Side-chain swaps in a minibinder against UPF0102 protein G4N95_04805

The target is UPF0102 protein G4N95_04805, from Chloroflexota.

Target sequence: MVKTNRQKFGYWGEGVAGEYLIKKGYIILDRNVRTPYGEIDLIAQEANVKSSGLLIFVEVKTRKTNTYGFPEDAITAQKREHMISSAEFYLQEHANFSGDWRIDVISIRKVKESKSLEIIHFENAVSE

Starting minibinder: NNEERVPGVYKLAGFLFDDPEARREKAAIYGEKARRARDFSEYGKVIGALIEAYQEHVREEERRARQ

Predicted starting complex, target first:
């Protein structure tokens, strides 16, 4: 099997999130990283910080509709553990990194009232 | 890589545009641009441009509705 449907169709959400992060001063280091614990959508690092800028592991979510405010659908305890384990696996594979890291969620939705695209960045959305 | 980019654009156009003709038109235009993107940064700019095109489409619809 060469590629999955998820790889082909998840690309636009990661593109939106990637452009958003670049405009905020991040450098995209990697995307669609597979680990034994799951797939990491994006990995980014703060630019213009000392040699070990903050590393963020990003889960990208898209939604057709939502009311204002609240937030990604609940992430189950199992999903949270998988996301943490995936990040830790990546860090083990990249032992030269020694700075701070966190897991963020970027939610993308189309707002019904204005028909505009809304991007919400939840910093440090997953922690132990 | 190129094959991931074009389907992504078609899916985004379907997510944004309700009008089928606008959807097809924008998917074709920005799909070709995404096909030519050399890296993820260029792909992200194509995605951003499609979103801007959608926002302009919405503004045009609002202007016509006020007339």
């Amino acid at each position: 099997m060469v590629k999955t449907n998820r790889q082909k169709f998840g690309y636009w959400g990661e593109g939106v999130a990637g452009e958003y992060l670049i405009k905020k001063g991040y450098i995209i280091l990697d995307r669609n990283v597979r680990t034994p614990y799951g797939e990491i959508d994006l990995i980014a690092q703060e630019a213009n910080v000392k040699s070990s800028g903050l590393l963020i592991f990003v889960e990208v979510k898209t939604r057709k509709t939502n009311t204002y405010g609240f937030p990604e659908d609940a992430i189950t305890a199992q999903k949270r553990e998988h996301m943490i384990s995936s990040a830790e696996f990546y860090l083990q594979e990249h032992a030269n990194f020694s700075g701070d890291w966190r897991i963020d969620v970027i939610s993308i939705r189309k707002v019904k009232e204005s028909k505009s695209l809304e991007i919400i960045h939840f910093e440090n959305a997953v922690s132990e | 890589n190129n094959e991931e980019r074009v389907p992504g654009v078609y899916k985004l156009a379907g997510f944004l545009f309700d009008d089928p003709e606008a959807r097809r038109e924008k998917a074709a235009i920005y799909g070709e641009k995404a096909r030519r993107a050399r890296d993820f940064s260029e792909y992200g700019k194509v995605i951003g441009a499609l979103i801007e095109a959608y926002q302009e489409h919405v503004r045009e619809e609002e202007r016509r509705a006020r007339q």

All structures and binding outcomes here are computed predictions, with no experimental measurements behind them.

The starting binder is our first template, meaning the best design so far, on which each new design is built. Swapping Phe40→Arg, in helix 3, is predicted to weaken binding. The phenyl ring lies against the target's Glu14, Gly15, Gly18, Ile28, Arg31 and Leu42, whereas the arginine variant cannot be placed reliably. A positive charge probably fits poorly among nonpolar side chains and beside another arginine.

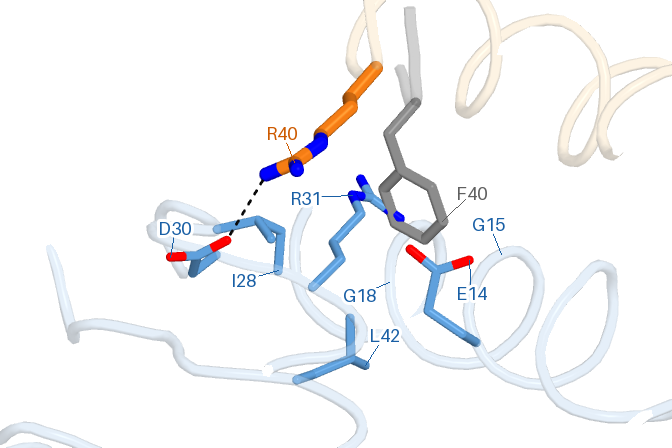
Phe40→Arg, with the old side chain in gray, the new in orange and target residues, including Ile28, Arg31 and Leu42, in blue. Only one of the repeated predictions is pictured each time, with dashes for its possible hydrogen bonds; the description keeps to bonds found in a majority of the models.

With Asp18→Gln in a loop and Ile51→Tyr in helix 3, predicted affinity falls. In the template, Asp18 forms a salt bridge with target Lys110, and Ile51 meets target Val16 and Leu117. No convincing complex emerges, and either the lost charge or the added bulk could be responsible.

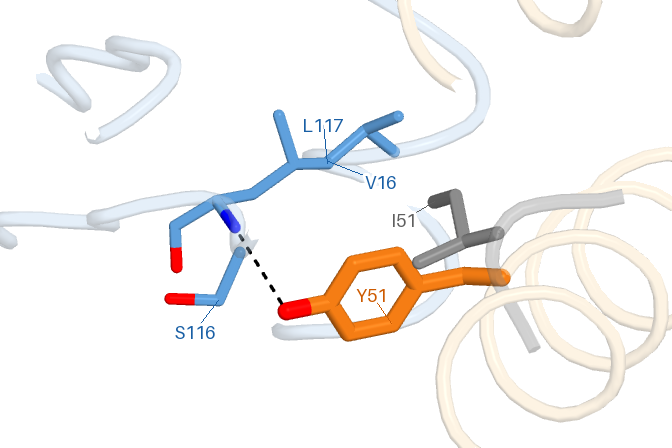
Ile51→Tyr beside target Val16 and Leu117.

At the same positions, Asp18→Asn with Ile51→Glu is predicted to be deleterious. The binding mode is uncertain. This pair removes the charge facing target Lys110 and puts a carboxylate against nonpolar target Val16 and Leu117, two plausible costs that we cannot separate.

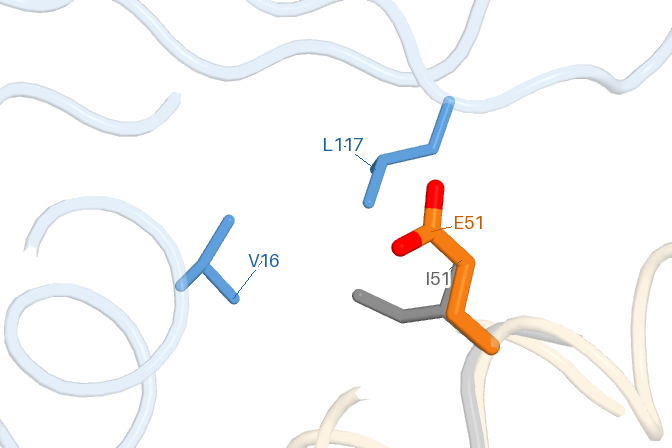
Ile51→Glu, laid onto the template's pose, near target Val16 and Leu117.

A design combining Glu4→Met in helix 1 with Tyr54→Asp in helix 3 is predicted to bind worse. Binder Glu4 rests on target Tyr11 and pairs with target Arg31, while binder Tyr54 lies along target Lys115 and hydrogen-bonds to its backbone. Methionine cannot form the salt bridge and aspartate lacks tyrosine's reach, but without a dependable model both explanations are tentative.

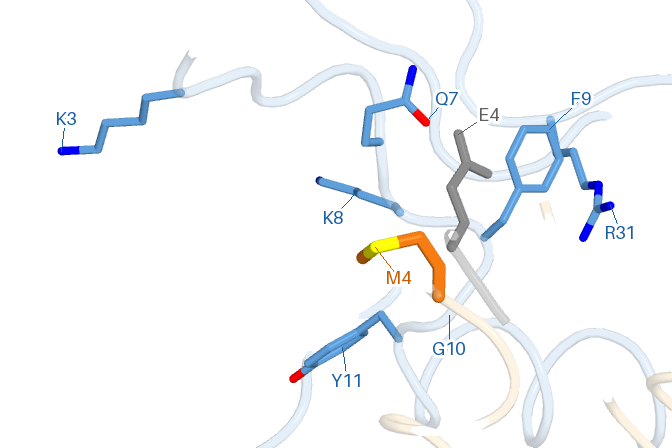
Glu4→Met with target residues including Tyr11 and Arg31.

Leu16→Tyr, in helix 1, lowers predicted affinity. The leucine makes a backbone hydrogen bond to target Lys110, and the variant has no well-defined placement. Tyrosine has the same backbone atoms, so this contact alone does not explain the loss.

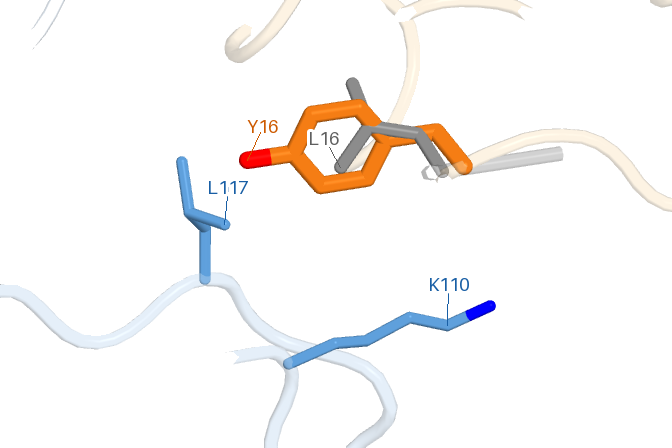
Leu16→Tyr, overlaid on the template's pose, with target Lys110 and Leu117.

Back in helix 3, Phe40→Asn is predicted to be deleterious. The complex is not modelled with confidence. A small polar amide probably cannot cover the patch around target Gly15, Ile28 and Leu42 as the ring does. Together with the arginine result, this suggests that the site needs a broad hydrophobic surface.

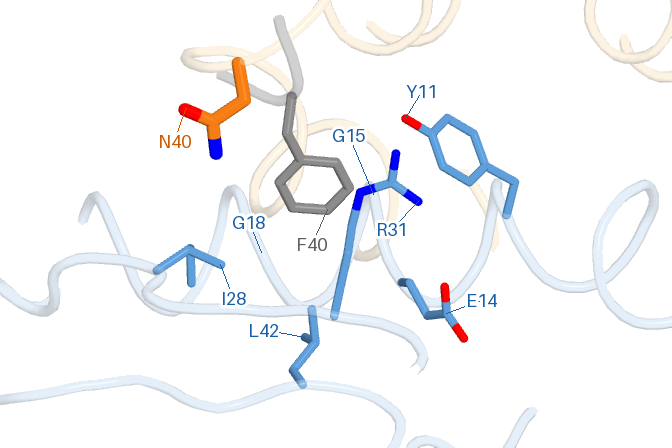
Phe40→Asn, set on the template's pose, among target Gly15, Ile28, Arg31 and Leu42.

Tyr54→Gln is predicted to be neutral, and the template stays. Glutamine keeps the hydrogen bond to the backbone of target Lys115 but gives up the ring's packing there. The salt bridges from binder Glu4 and Glu61 to target Arg31 and Lys115 also go, as does the contact of binder Ile51 with target Val16. The hydrogen bond may therefore matter more than the ring.

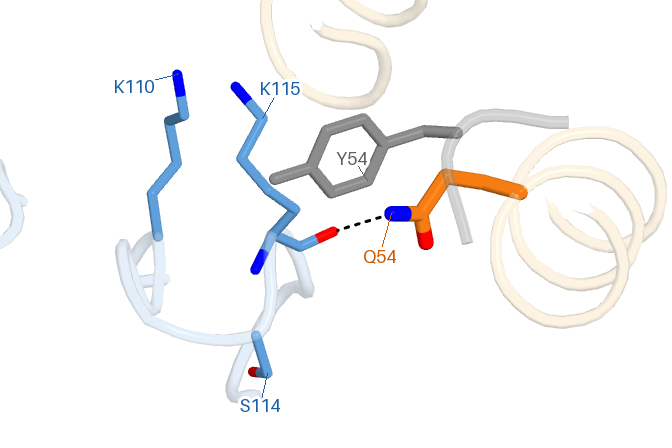
Tyr54→Gln near target Lys110, Ser114 and Lys115.

With Tyr54→Trp, the design is predicted to bind worse. No trustworthy arrangement replaces the tyrosine's contacts with target Lys115. Tryptophan can donate a hydrogen bond, but its bulky, rigid indole may be unable to aim the donor as tyrosine and glutamine do.

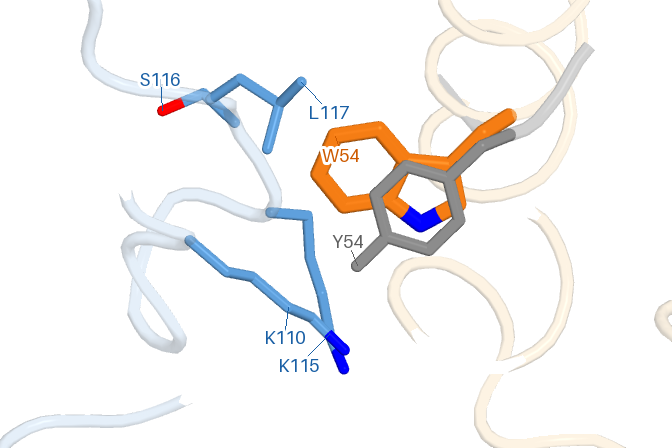
Tyr54→Trp alongside target Lys110, Lys115 and Leu117.

For Leu12→Phe, in helix 1, predicted affinity rises sharply. Leucine contacts target Trp12, while phenylalanine reaches both that residue and target Val16. The larger ring probably fills this hydrophobic site more completely, even though binder Phe15 loses its contact with target Leu117. This design becomes the template.

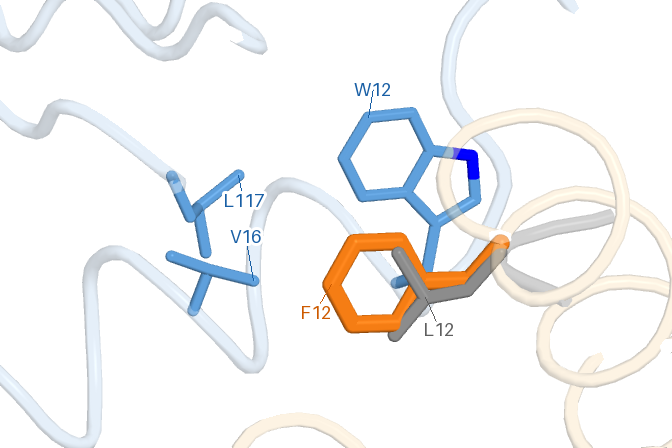
Leu12→Phe with target Trp12, Val16 and Leu117.

Arg5→Leu and Phe15→Ala, both in helix 1, are together predicted to weaken binding greatly. In the template, Arg5 leans on target Tyr11, and Phe15 spans target Trp12, Arg109 and Lys110. The variant finds no reliable position. Cutting a ring down to a methyl group is a likely cost, though neither swap is tested alone.

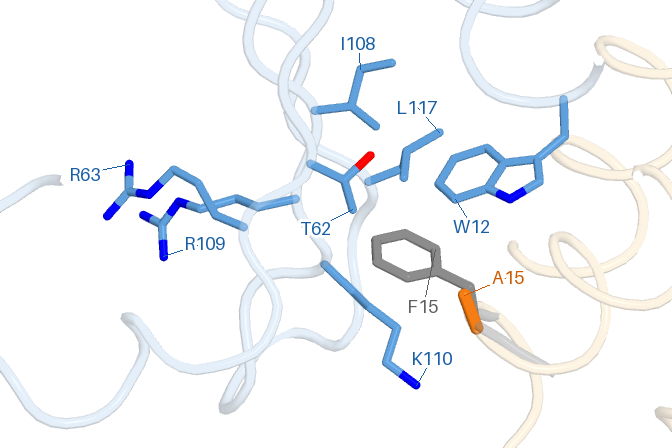
Phe15→Ala, superimposed on the template's pose, near target Trp12, Arg109 and Lys110.

Arg5→Phe is predicted to be beneficial and is carried forward. The arginine's packing against target Tyr11 gives way to a glancing contact with target Arg31. Elsewhere, binder Leu16 gains target Leu117, and binder Phe15 loses target Arg109. These contacts do not clearly explain the gain, although removing a positive charge near a target arginine may help.

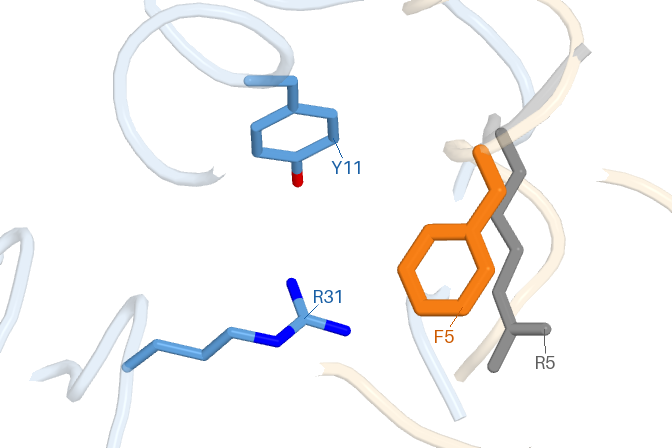
Arg5→Phe beside target Tyr11 and Arg31.

In helix 3, Tyr43→Leu with Val46→Ile is predicted to be strongly deleterious. Binder Tyr43 covers target Gly15, whereas leucine only brushes target Tyr11, and neither side chain at position 46 holds a steady contact. Binder Phe15 gains contacts, while binder Leu16 loses target Leu117. Glycine leaves a flat stretch of helix that may suit a ring, but an effect of Ile46 within the binder remains possible.

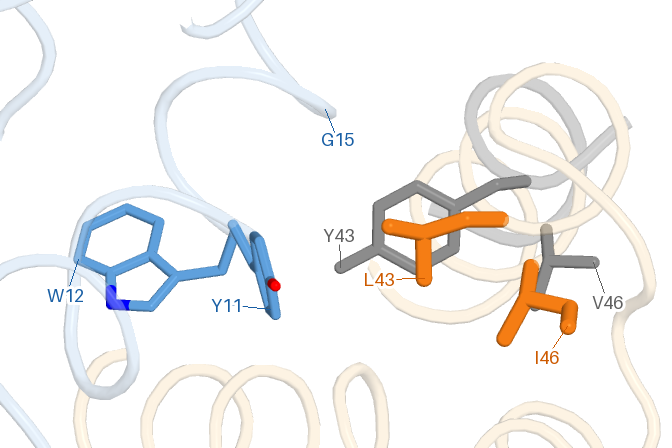
Tyr43→Leu and Val46→Ile with target Tyr11, Trp12 and Gly15.

Predicted affinity falls steeply with Phe12→Val. Valine still touches target Trp12 and Val16, and nearby changes are mixed: binder Lys11 gains target Trp12, while binder Phe15 loses target Arg63 and gains a backbone hydrogen bond to target Lys110. Having the same neighbours does not mean filling the same space, and the small, branched valine probably leaves a gap.

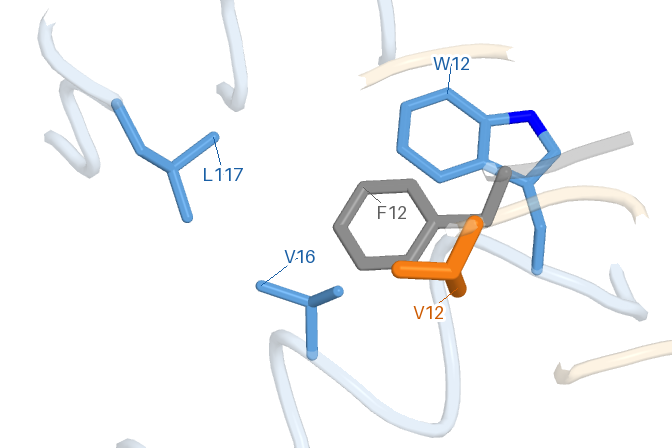
Phe12→Val next to target Trp12, Val16 and Leu117.

Lys11→Met, in helix 1, leaves predicted affinity about the same and is not kept. Lysine grazes target Gln7 and Trp12, whereas methionine settles against that tryptophan, and binder Phe15 regains target Arg109. Added contacts do not always improve a prediction.

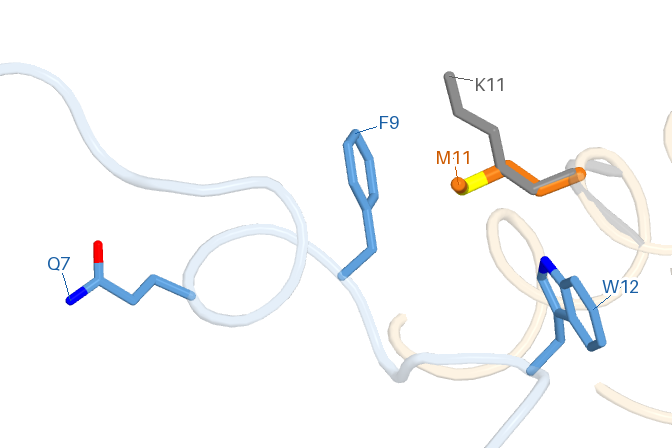
Lys11→Met near target Gln7, Phe9 and Trp12.

Ser41→Glu with Ile47→Leu, both in helix 3, is predicted to strengthen binding. Serine scarcely reaches target Glu19 and Ile22, while the longer glutamate rests on that isoleucine. Binder Leu47 retains the contacts with target Gly15 and Val16 and adds target Trp12, although binder Phe40 loses target Gly18. Better reach at either position could explain the gain, and both swaps enter the template.

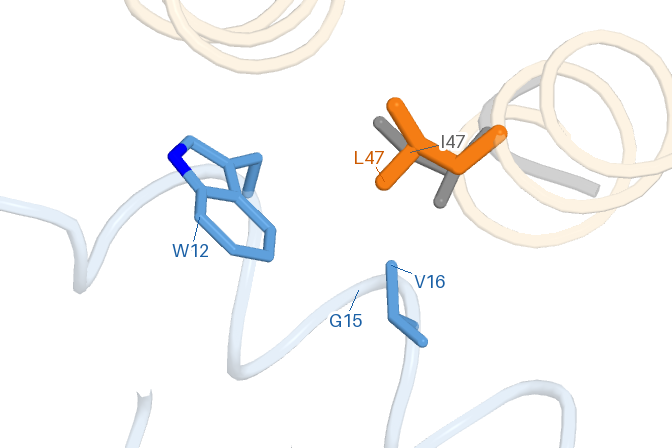
Ile47→Leu with target Trp12, Gly15 and Val16.

A design carrying Phe12→Tyr in helix 1 and Phe17→Asn in the loop is predicted to bind far worse. Its placement is unresolved. The added hydroxyl may be unwelcome where binder Phe12 meets target Trp12 and Val16. Binder Phe17 hardly contacts target Lys110 but could support the loop's shape, so the tyrosine cannot take sole blame.

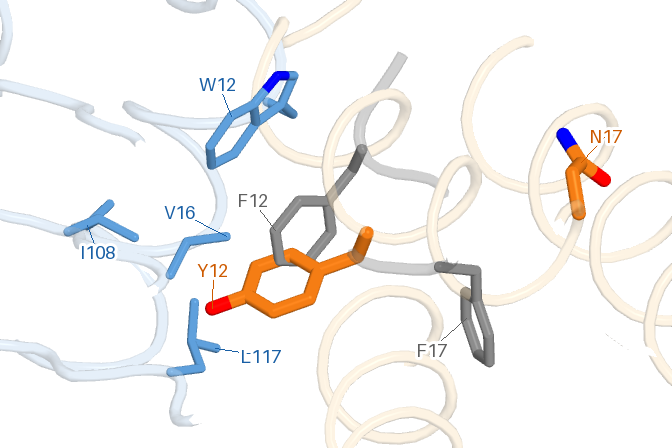
Phe12→Tyr and Phe17→Asn, laid onto the template's pose, with target Trp12, Val16, Ile108 and Leu117.

Leu47→Lys causes a large drop in predicted affinity. Leucine sits against target Trp12, Gly15 and Val16, and the lysine variant yields no credible complex. Burying a charged amine on this nonpolar surface would probably strip away its water with little compensation.

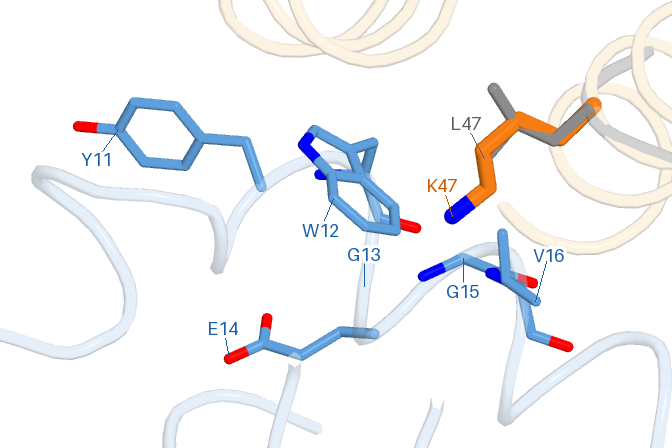
Leu47→Lys, placed on the template's pose, by target Trp12, Gly15 and Val16.

Gly44→Lys with Leu47→Trp, both in helix 3, is predicted to be highly deleterious. Binder Gly44 lightly touches target Gly15 and Glu19, a turn away from where binder Leu47 meets target Trp12, Gly15 and Val16. The variant has no dependable bound structure. Both swaps add bulk where the helices approach closely, and either might push them apart.

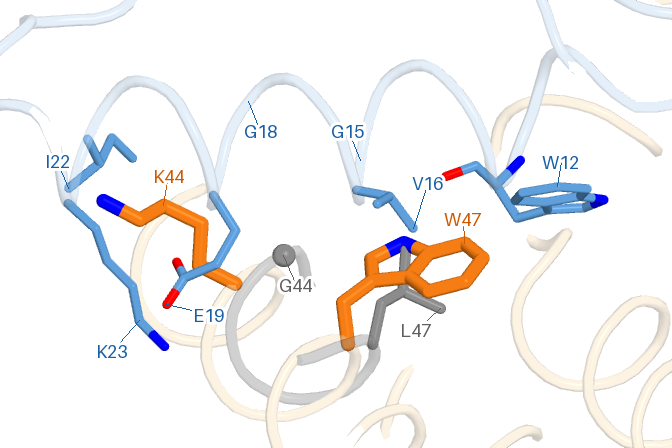
Gly44→Lys and Leu47→Trp, overlaid on the template's pose, near target Trp12, Gly15, Val16 and Glu19.

The best design overall carries Arg5→Phe, Leu12→Phe, Ser41→Glu and Ile47→Leu. It is predicted to bind far better than the start, and its interface is modelled with confidence.

Final sequence: NNEEFVPGVYKFAGFLFDDPEARREKAAIYGEKARRARDFEEYGKVLGALIEAYQEHVREEERRARQ

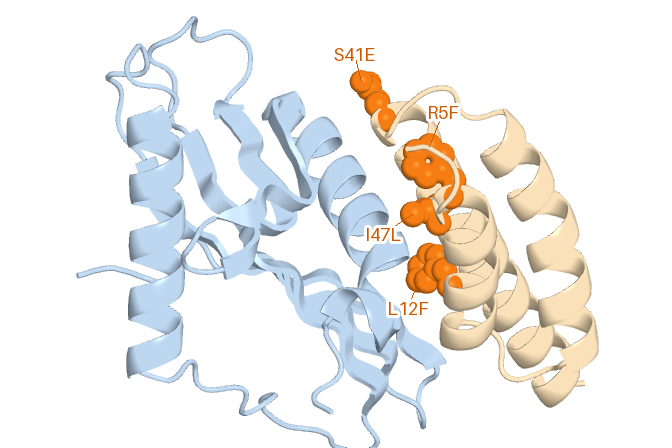
The whole final complex, with the target in pale blue, the binder in pale orange and side chains that differ from the start as orange spheres.

The predictions favor a binder that covers the target helix bearing Trp12, Gly15 and Val16 with well-fitted hydrophobic side chains. The clearest preferences are phenylalanine at binder position 12, against target Trp12 and Val16, and at position 40, reaching target Ile28 and Leu42. Phenylalanine is also favored at position 5, despite little direct contact. Support for binder Phe15, Glu41, Tyr43 and Ile51, and for leucine over isoleucine at 47, comes from paired swaps and is less certain.

Around this core, the favored design keeps Asp18 and Glu61 opposite target Lys110 and Lys115, and position 54 accepts tyrosine or glutamine as a donor to the target backbone. The predictions argue against polar or charged residues at 40, lysine at 47, a small side chain at 12, tyrosine at 16, tryptophan at 54, and added bulk at 44 and 47 together.